# Antibody Fv mutants against the Pseudomonadaceae head decoration protein

Target, head decoration protein: MSIVNEPTDDWITGSHPYNTALGTLASGTNVAARVPLGQVSATGKFVPWDPAAEDGSQVAVRLSLYPVEAGAGDAEAQMITGGSFNPDLVAWPAGTTSAQKLAAFAGTPIVLQKPV

Starting Fv, heavy chain (HC) and light chain (LC), each numbered sequentially: VH: EVKLVESEGGLVQPGSSMKFSCTASGFKFSKYLMAWVRQVPGKGLEWVANIAFDGSETDYLDSLKSRFIISRDNAKNILYLQMSSLKSEDTATYYCARAQYTTGIKYWGQGTTLTVSS VL: DIVMTQSQKFMSTSVGDRVSVTCKASQNIGYYLAWYQQKPGQSPKALIYSASLRYSGVPDRFTGSGSGTDFTLTINNVQSEDLAYFCQQLYTNKYTFGGGTKLEIK

Here is the predicted structure of the unmutated complex.
Amino acid sequence: MSIVNEPTDDWITGSHPYNTALGTLASGTNVAARVPLGQVSATGKFVPWDPAAEDGSQVAVRLSLYPVEAGAGDAEAQMITGGSFNPDLVAWPAGTTSAQKLAAFAGTPIVLQKPV
Amino acid sequence: EVKLVESEGGLVQPGSSMKFSCTASGFKFSKYLMAWVRQVPGKGLEWVANIAFDGSETDYLDSLKSRFIISRDNAKNILYLQMSSLKSEDTATYYCARAQYTTGIKYWGQGTTLTVSS
Amino acid sequence: DIVMTQSQKFMSTSVGDRVSVTCKASQNIGYYLAWYQQKPGQSPKALIYSASLRYSGVPDRFTGSGSGTDFTLTINNVQSEDLAYFCQQLYTNKYTFGGGTKLEIK
Repeated sequence: MSIVNEPTDDWITGSHPYNTALGTLASGTNVAARVPLGQVSATGKFVPWDPAAEDGSQVAVRLSLYPVEAGAGDAEAQMITGGSFNPDLVAWPAGTTSAQKLAAFAGTPIVLQKPV
Repeated sequence: EVKLVESEGGLVQPGSSMKFSCTASGFKFSKYLMAWVRQVPGKGLEWVANIAFDGSETDYLDSLKSRFIISRDNAKNILYLQMSSLKSEDTATYYCARAQYTTGIKYWGQGTTLTVSS
Repeated sequence: DIVMTQSQKFMSTSVGDRVSVTCKASQNIGYYLAWYQQKPGQSPKALIYSASLRYSGVPDRFTGSGSGTDFTLTINNVQSEDLAYFCQQLYTNKYTFGGGTKLEIK
């Protein structure tokens, strides 16, 4: 799959380039771009952030950079590890509260702030 | 085993009020978004309302917002739907549902029927 | 609000056929779509999440596809009990459903 990064939309809200790293999206998942990702402690693989999980993926640690389909098996993908982004454009799981969104990336290099 | 059990339905007159409860077991109720979904006889599924895991945020079908109140008691593991000013078009089977943040509604109650007749 | 449209309310088919049920979202919802089956007198049963992923225990004759705005549930080897199918968006907290598609067997 090809992804076009667009450097001048309302998504990036800081002056620094964002950071990425390769990670494994676990089999049995599909993600769109800008989806919060958690990491499963037992495997080190990434899945969509699930605040109700108990396997480590209840902690948001990355954002997806582009759509990735891992339905049939694990998929390697570049994922956002740091930078400043507009929280209104994150693809939050439906049902998350405002408080959950504000705290989601606390302690990570990902900062959520609206454009000035 | 996840179980969702709705309270008994009923027959009421237009303008009346009714409250459904749904007792949840087999999971950590206070961690999950909960929902009500209804189905008019012979018609499709209609989402009614959602409530956040801690009760702090709710969302409603716009046409129902002024008459329906979703609430939850996390100490008792009970979801509620308070319905007021009932109309004949509110006649439906009401389902209690455990919503999942990313995967939808795997767990449904058996449904409880409200009949509003003149 | 996101409107989910299933343009065919009824589809005639026969046991053993392959049918495709379509669902269109009024805006891009990514992969945040689920499919449900409902038999008469029963609660809905979840079939597909994330547009194309089967829930555990769902037969592989059910195949979901699509992303963004256009989604398809393909049902191979239609059974005599396959009756109604609904899509649902999970992109917003308002979990709206499509109007449903009922299969009419024979």

All structures and binding outcomes here are computed predictions rather than measurements.

## 1. HC F53G

For the HC F53G mutant, predicted binding strength shrinks sharply. In CDR-H2, HC F53 rests against target T97 and Q100, whereas glycine yields no reliable binding arrangement. The ring probably supplies essential contact surface. The starting design remains the template.

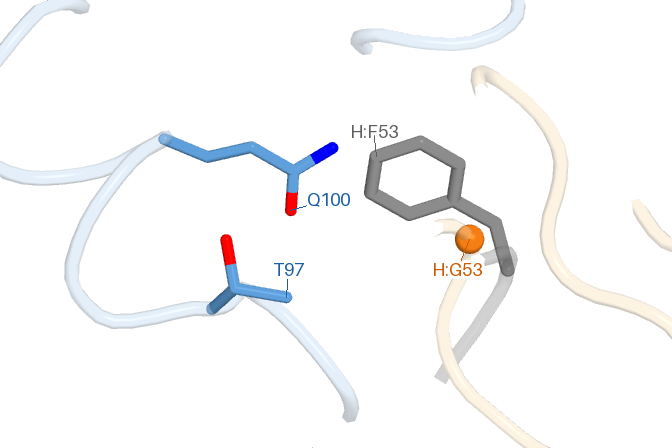
HC F53G beside target T97 and Q100, with the old side chain gray, the new one orange and target residues blue. Throughout, dashed lines are the polar contacts of just the one model drawn; the discussion ignores those that don't recur across predictions.

## 2. HC T102N

Should the binder carry HC T102N, its affinity is expected to rise. In CDR-H3, threonine touches target P93, while asparagine instead hydrogen-bonds to the target W49 backbone. The longer amide may reach a partner that threonine cannot, outweighing the loss of LC Y95's bond to the target A94 backbone. This mutant becomes the template.

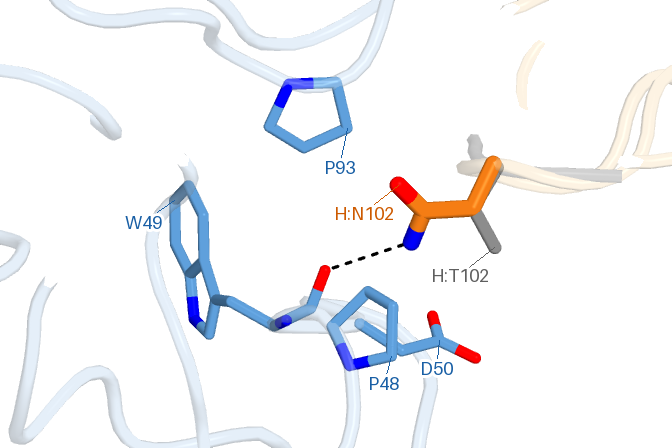
HC T102N with target P48, W49, D50 and P93.

## 3. HC Y101F

Bearing the HC Y101F replacement, the binder is predicted to bind less strongly. This CDR-H3 ring still meets target P51, P93 and G95 but trades A52 and T96 for D50 and A94. LC Y31 also loses target A32, and LC Y32 its bond to the target A91 backbone. The hydroxyl may help seat the ring, and the template keeps it.

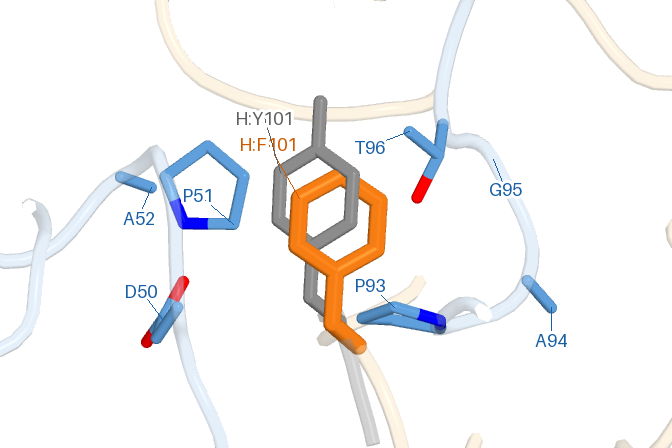
HC Y101F with target D50–A52 and P93–T96.

## 4. LC Y31G

LC Y31G, compared with the template, is predicted to reduce affinity. The CDR-L1 tyrosine lies across target N30, V31, A32 and E69, hydrogen-bonding to E69; glycine makes no lasting contact. Hydrogen bonds from LC Y32 and LC S50 also disappear, although LC Y95's returns. Losing the ring's broad surface is the likely cost, and tyrosine stays.

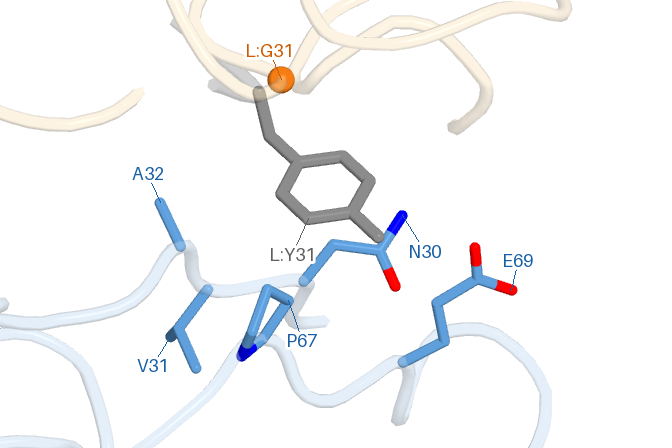
LC Y31G with target N30–A32, P67 and E69.

## 5. LC L90P

Note on LC L90P: computed binding goes down steeply. In CDR-L3, leucine only grazes target A94, yet proline leaves the model without a dependable complex. So little contact cannot explain the drop; proline may distort the loop's backbone. The template is unchanged.

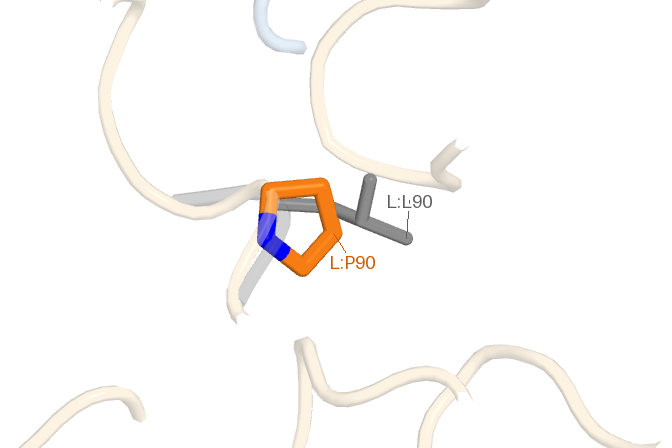
LC L90P, laid onto the template's pose.

## 6. LC L90Y

For the LC L90Y mutant, predicted binding strength grows. Like leucine, tyrosine hardly reaches target A94. Elsewhere, HC N102 gains contact with target P48, while LC Y31 loses target A32, LC Y95 loses target A94, and LC Y32 loses its bond to target A91. The contacts do not clearly explain the gain, which may be indirect. This mutant becomes the template.

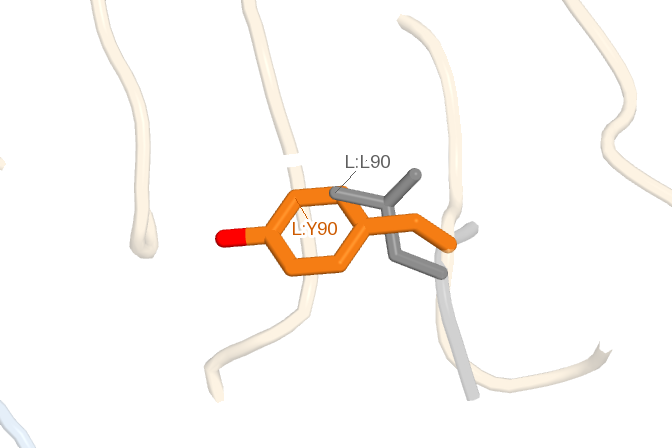
Close-up of LC L90Y.

## 7. HC E57R

Should the binder carry HC E57R, its affinity is expected to fall greatly. The CDR-H2 glutamate leans on target T97 and hydrogen-bonds to the backbone and side chain of target S98. Arginine gives no trustworthy pose, plausibly because its long, positive side chain cannot accept those bonds. Glutamate is retained.

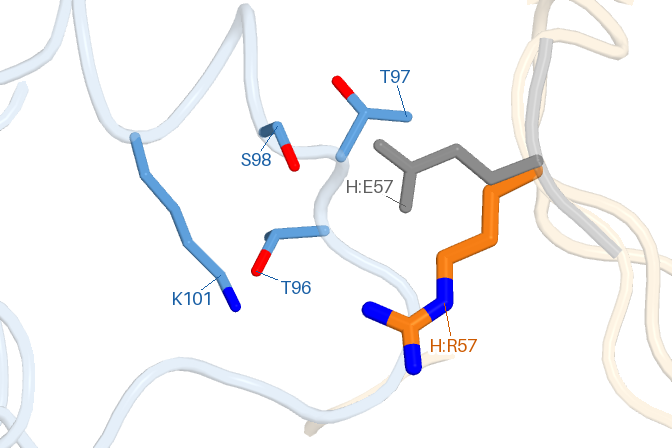
HC E57R, laid onto the template's pose, with target T96–S98 and K101.

## 8. HC E57D

Bearing HC E57D, the binder is modelled as binding less strongly. Aspartate keeps the charge but loses hold of target T97 and S98, although LC Y31 regains target A32. A side chain one methylene shorter apparently cannot span the gap. The template keeps glutamate.

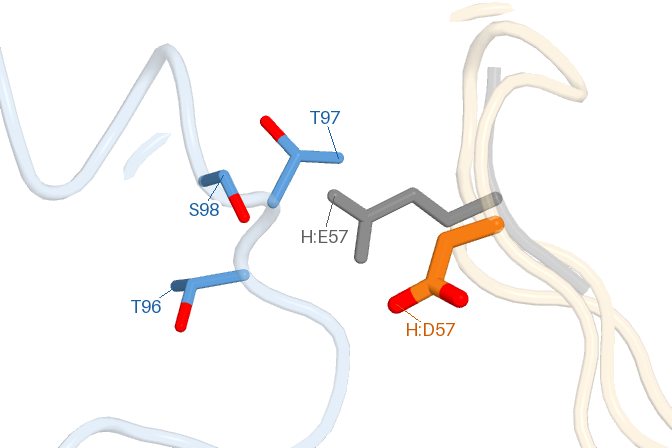
HC E57D with target T96, T97 and S98.

## 9. LC Y31F

LC Y31F, compared with the template, is predicted to roughly preserve affinity. Phenylalanine loses the hydrogen bond to target E69 but still covers target N30, V31 and E69, and adds A32. LC L53 gains contact with target N30, while HC K28 stops pressing against target E54. The ring seems to matter more than its hydroxyl. The replacement is not carried forward.

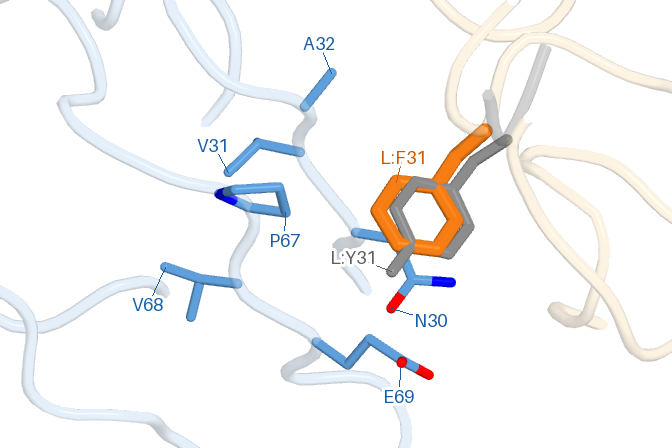
LC Y31F with target N30–A32 and P67–E69.

## 10. HC L33P

Note on HC L33P: predicted binding goes up. Leucine and proline both sit against target G95, but LC Y31, L53 and Y95 regain target A32, N30 and A94, respectively. Proline's compact, rigid ring in CDR-H1 may let the LC settle closer to the target. This mutant becomes the template.

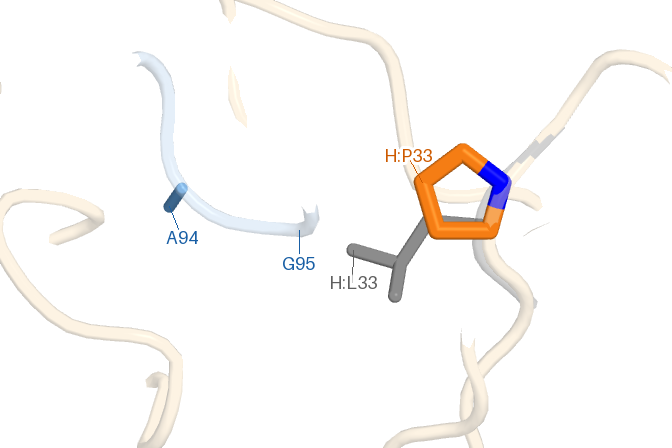
HC L33P with target A94 and G95.

## 11. LC Y95L

For the LC Y95L mutant, computed binding strength persists at about the same level. The CDR-L3 tyrosine rests on target A94, which leucine merely brushes, so this contact probably contributes little. The template stands.

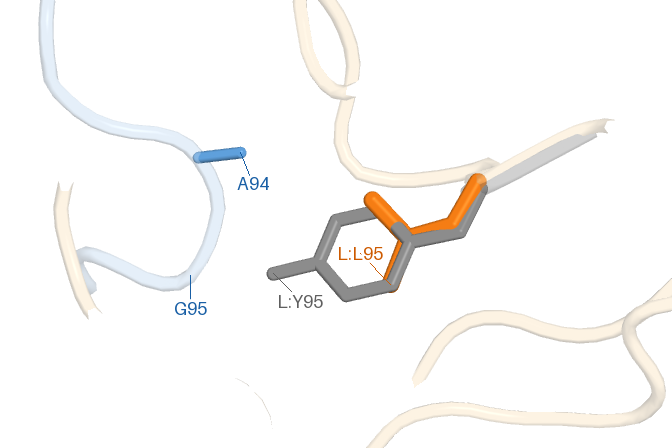
LC Y95L with target A94 and G95.

## 12. HC S56T

Should the binder carry HC S56T, its affinity is expected to hold roughly steady. Both residues only skim target T97 from CDR-H2, and the added methyl appears to find no partner. Serine stays.

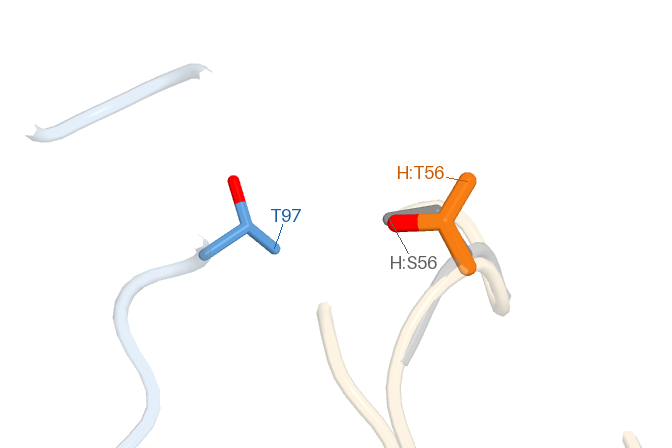
HC S56T with target T97.

## 13. HC Y101R

Bearing HC Y101R, the binder is predicted to bind far less strongly. Tyrosine nestles against target P51, A52, P93, G95 and T96, whereas arginine only grazes target P51, P93–G95 and Q100. The binder shifts, with HC N102 losing target P93 and LC Y95 losing target A94. A flexible, charged chain likely suits this proline-lined surface poorly. The template is unchanged.

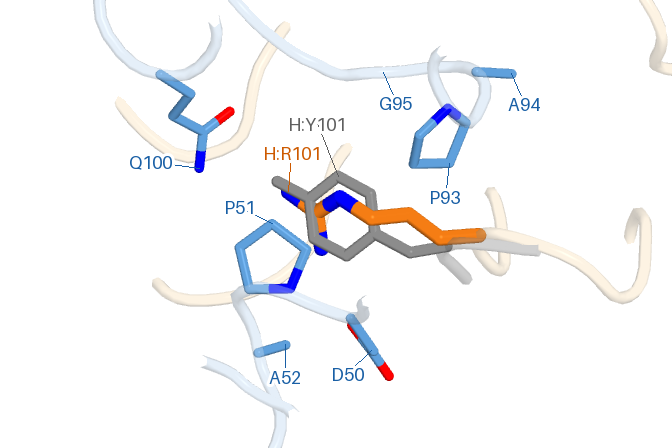
HC Y101R with target D50–A52, P93–G95 and Q100.

## 14. LC Y31F

LC Y31F, compared with the template now carrying HC P33, is predicted to leave affinity about the same. The ring keeps target N30, V31 and E69 but loses A32 and the E69 hydrogen bond. LC S50 exchanges its bond to the target N30 backbone for close contact with that residue. The hydroxyl again looks dispensable, though the template retains it.

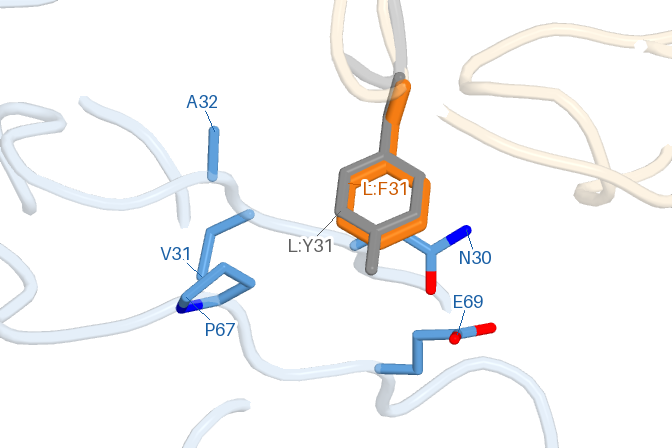
LC Y31F with target N30–A32, P67 and E69.

## 15. LC Y90E

Note on LC Y90E: modelled binding more or less stays put. Glutamate, like tyrosine, scarcely meets target A94. LC Y49 and S50 lose their bonds to the backbones of target G28 and N30 without evident cost. Tolerance of such different side chains suggests an indirect role for this position. The template keeps tyrosine.

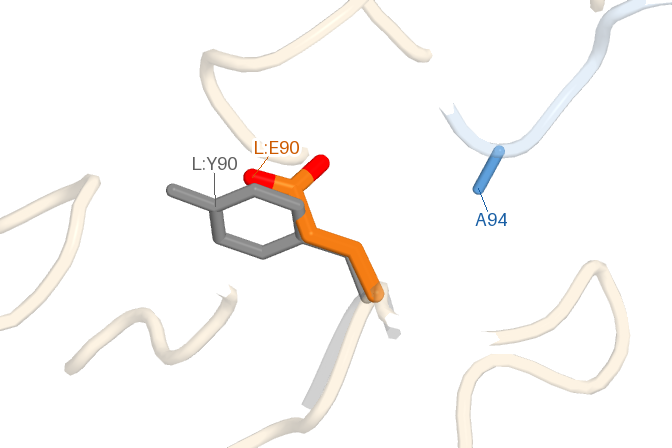
LC Y90E with target A94.

## Final design and target preferences

The best design carries HC T102N, LC L90Y and HC L33P, and is predicted to bind far better than the start.

Final sequence: VH: EVKLVESEGGLVQPGSSMKFSCTASGFKFSKYPMAWVRQVPGKGLEWVANIAFDGSETDYLDSLKSRFIISRDNAKNILYLQMSSLKSEDTATYYCARAQYNTGIKYWGQGTTLTVSS VL: DIVMTQSQKFMSTSVGDRVSVTCKASQNIGYYLAWYQQKPGQSPKALIYSASLRYSGVPDRFTGSGSGTDFTLTINNVQSEDLAYFCQQYYTNKYTFGGGTKLEIK

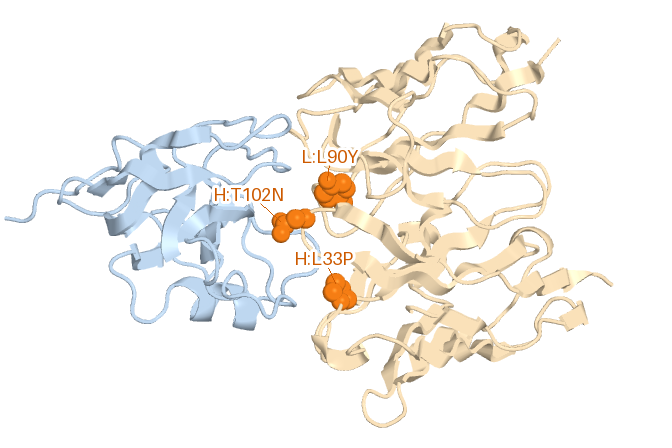
The whole final complex, with the target pale blue, the binder pale orange and side chains that differ from the start as orange spheres.

The predictions favor aromatic rings laid against the target's surface: HC Y101 between the target loops around P51 and P93, HC F53 against target T97 and Q100, and LC Y31 across target N30–A32 and E69. Tyrosine is preferred at HC 101, while phenylalanine serves about as well at LC 31.

They also favor polar side chains long enough to reach the target backbone: glutamate at HC 57 for target S98, and asparagine at HC 102 for target W49. Proline at HC 33 and tyrosine at LC 90 appear to help indirectly. Glutamate at LC 90, leucine at LC 95 and threonine at HC 56 are tolerated.

The predictions disfavor glycine at HC 53 or LC 31, arginine at HC 57 or HC 101, the shorter aspartate at HC 57, and proline at LC 90.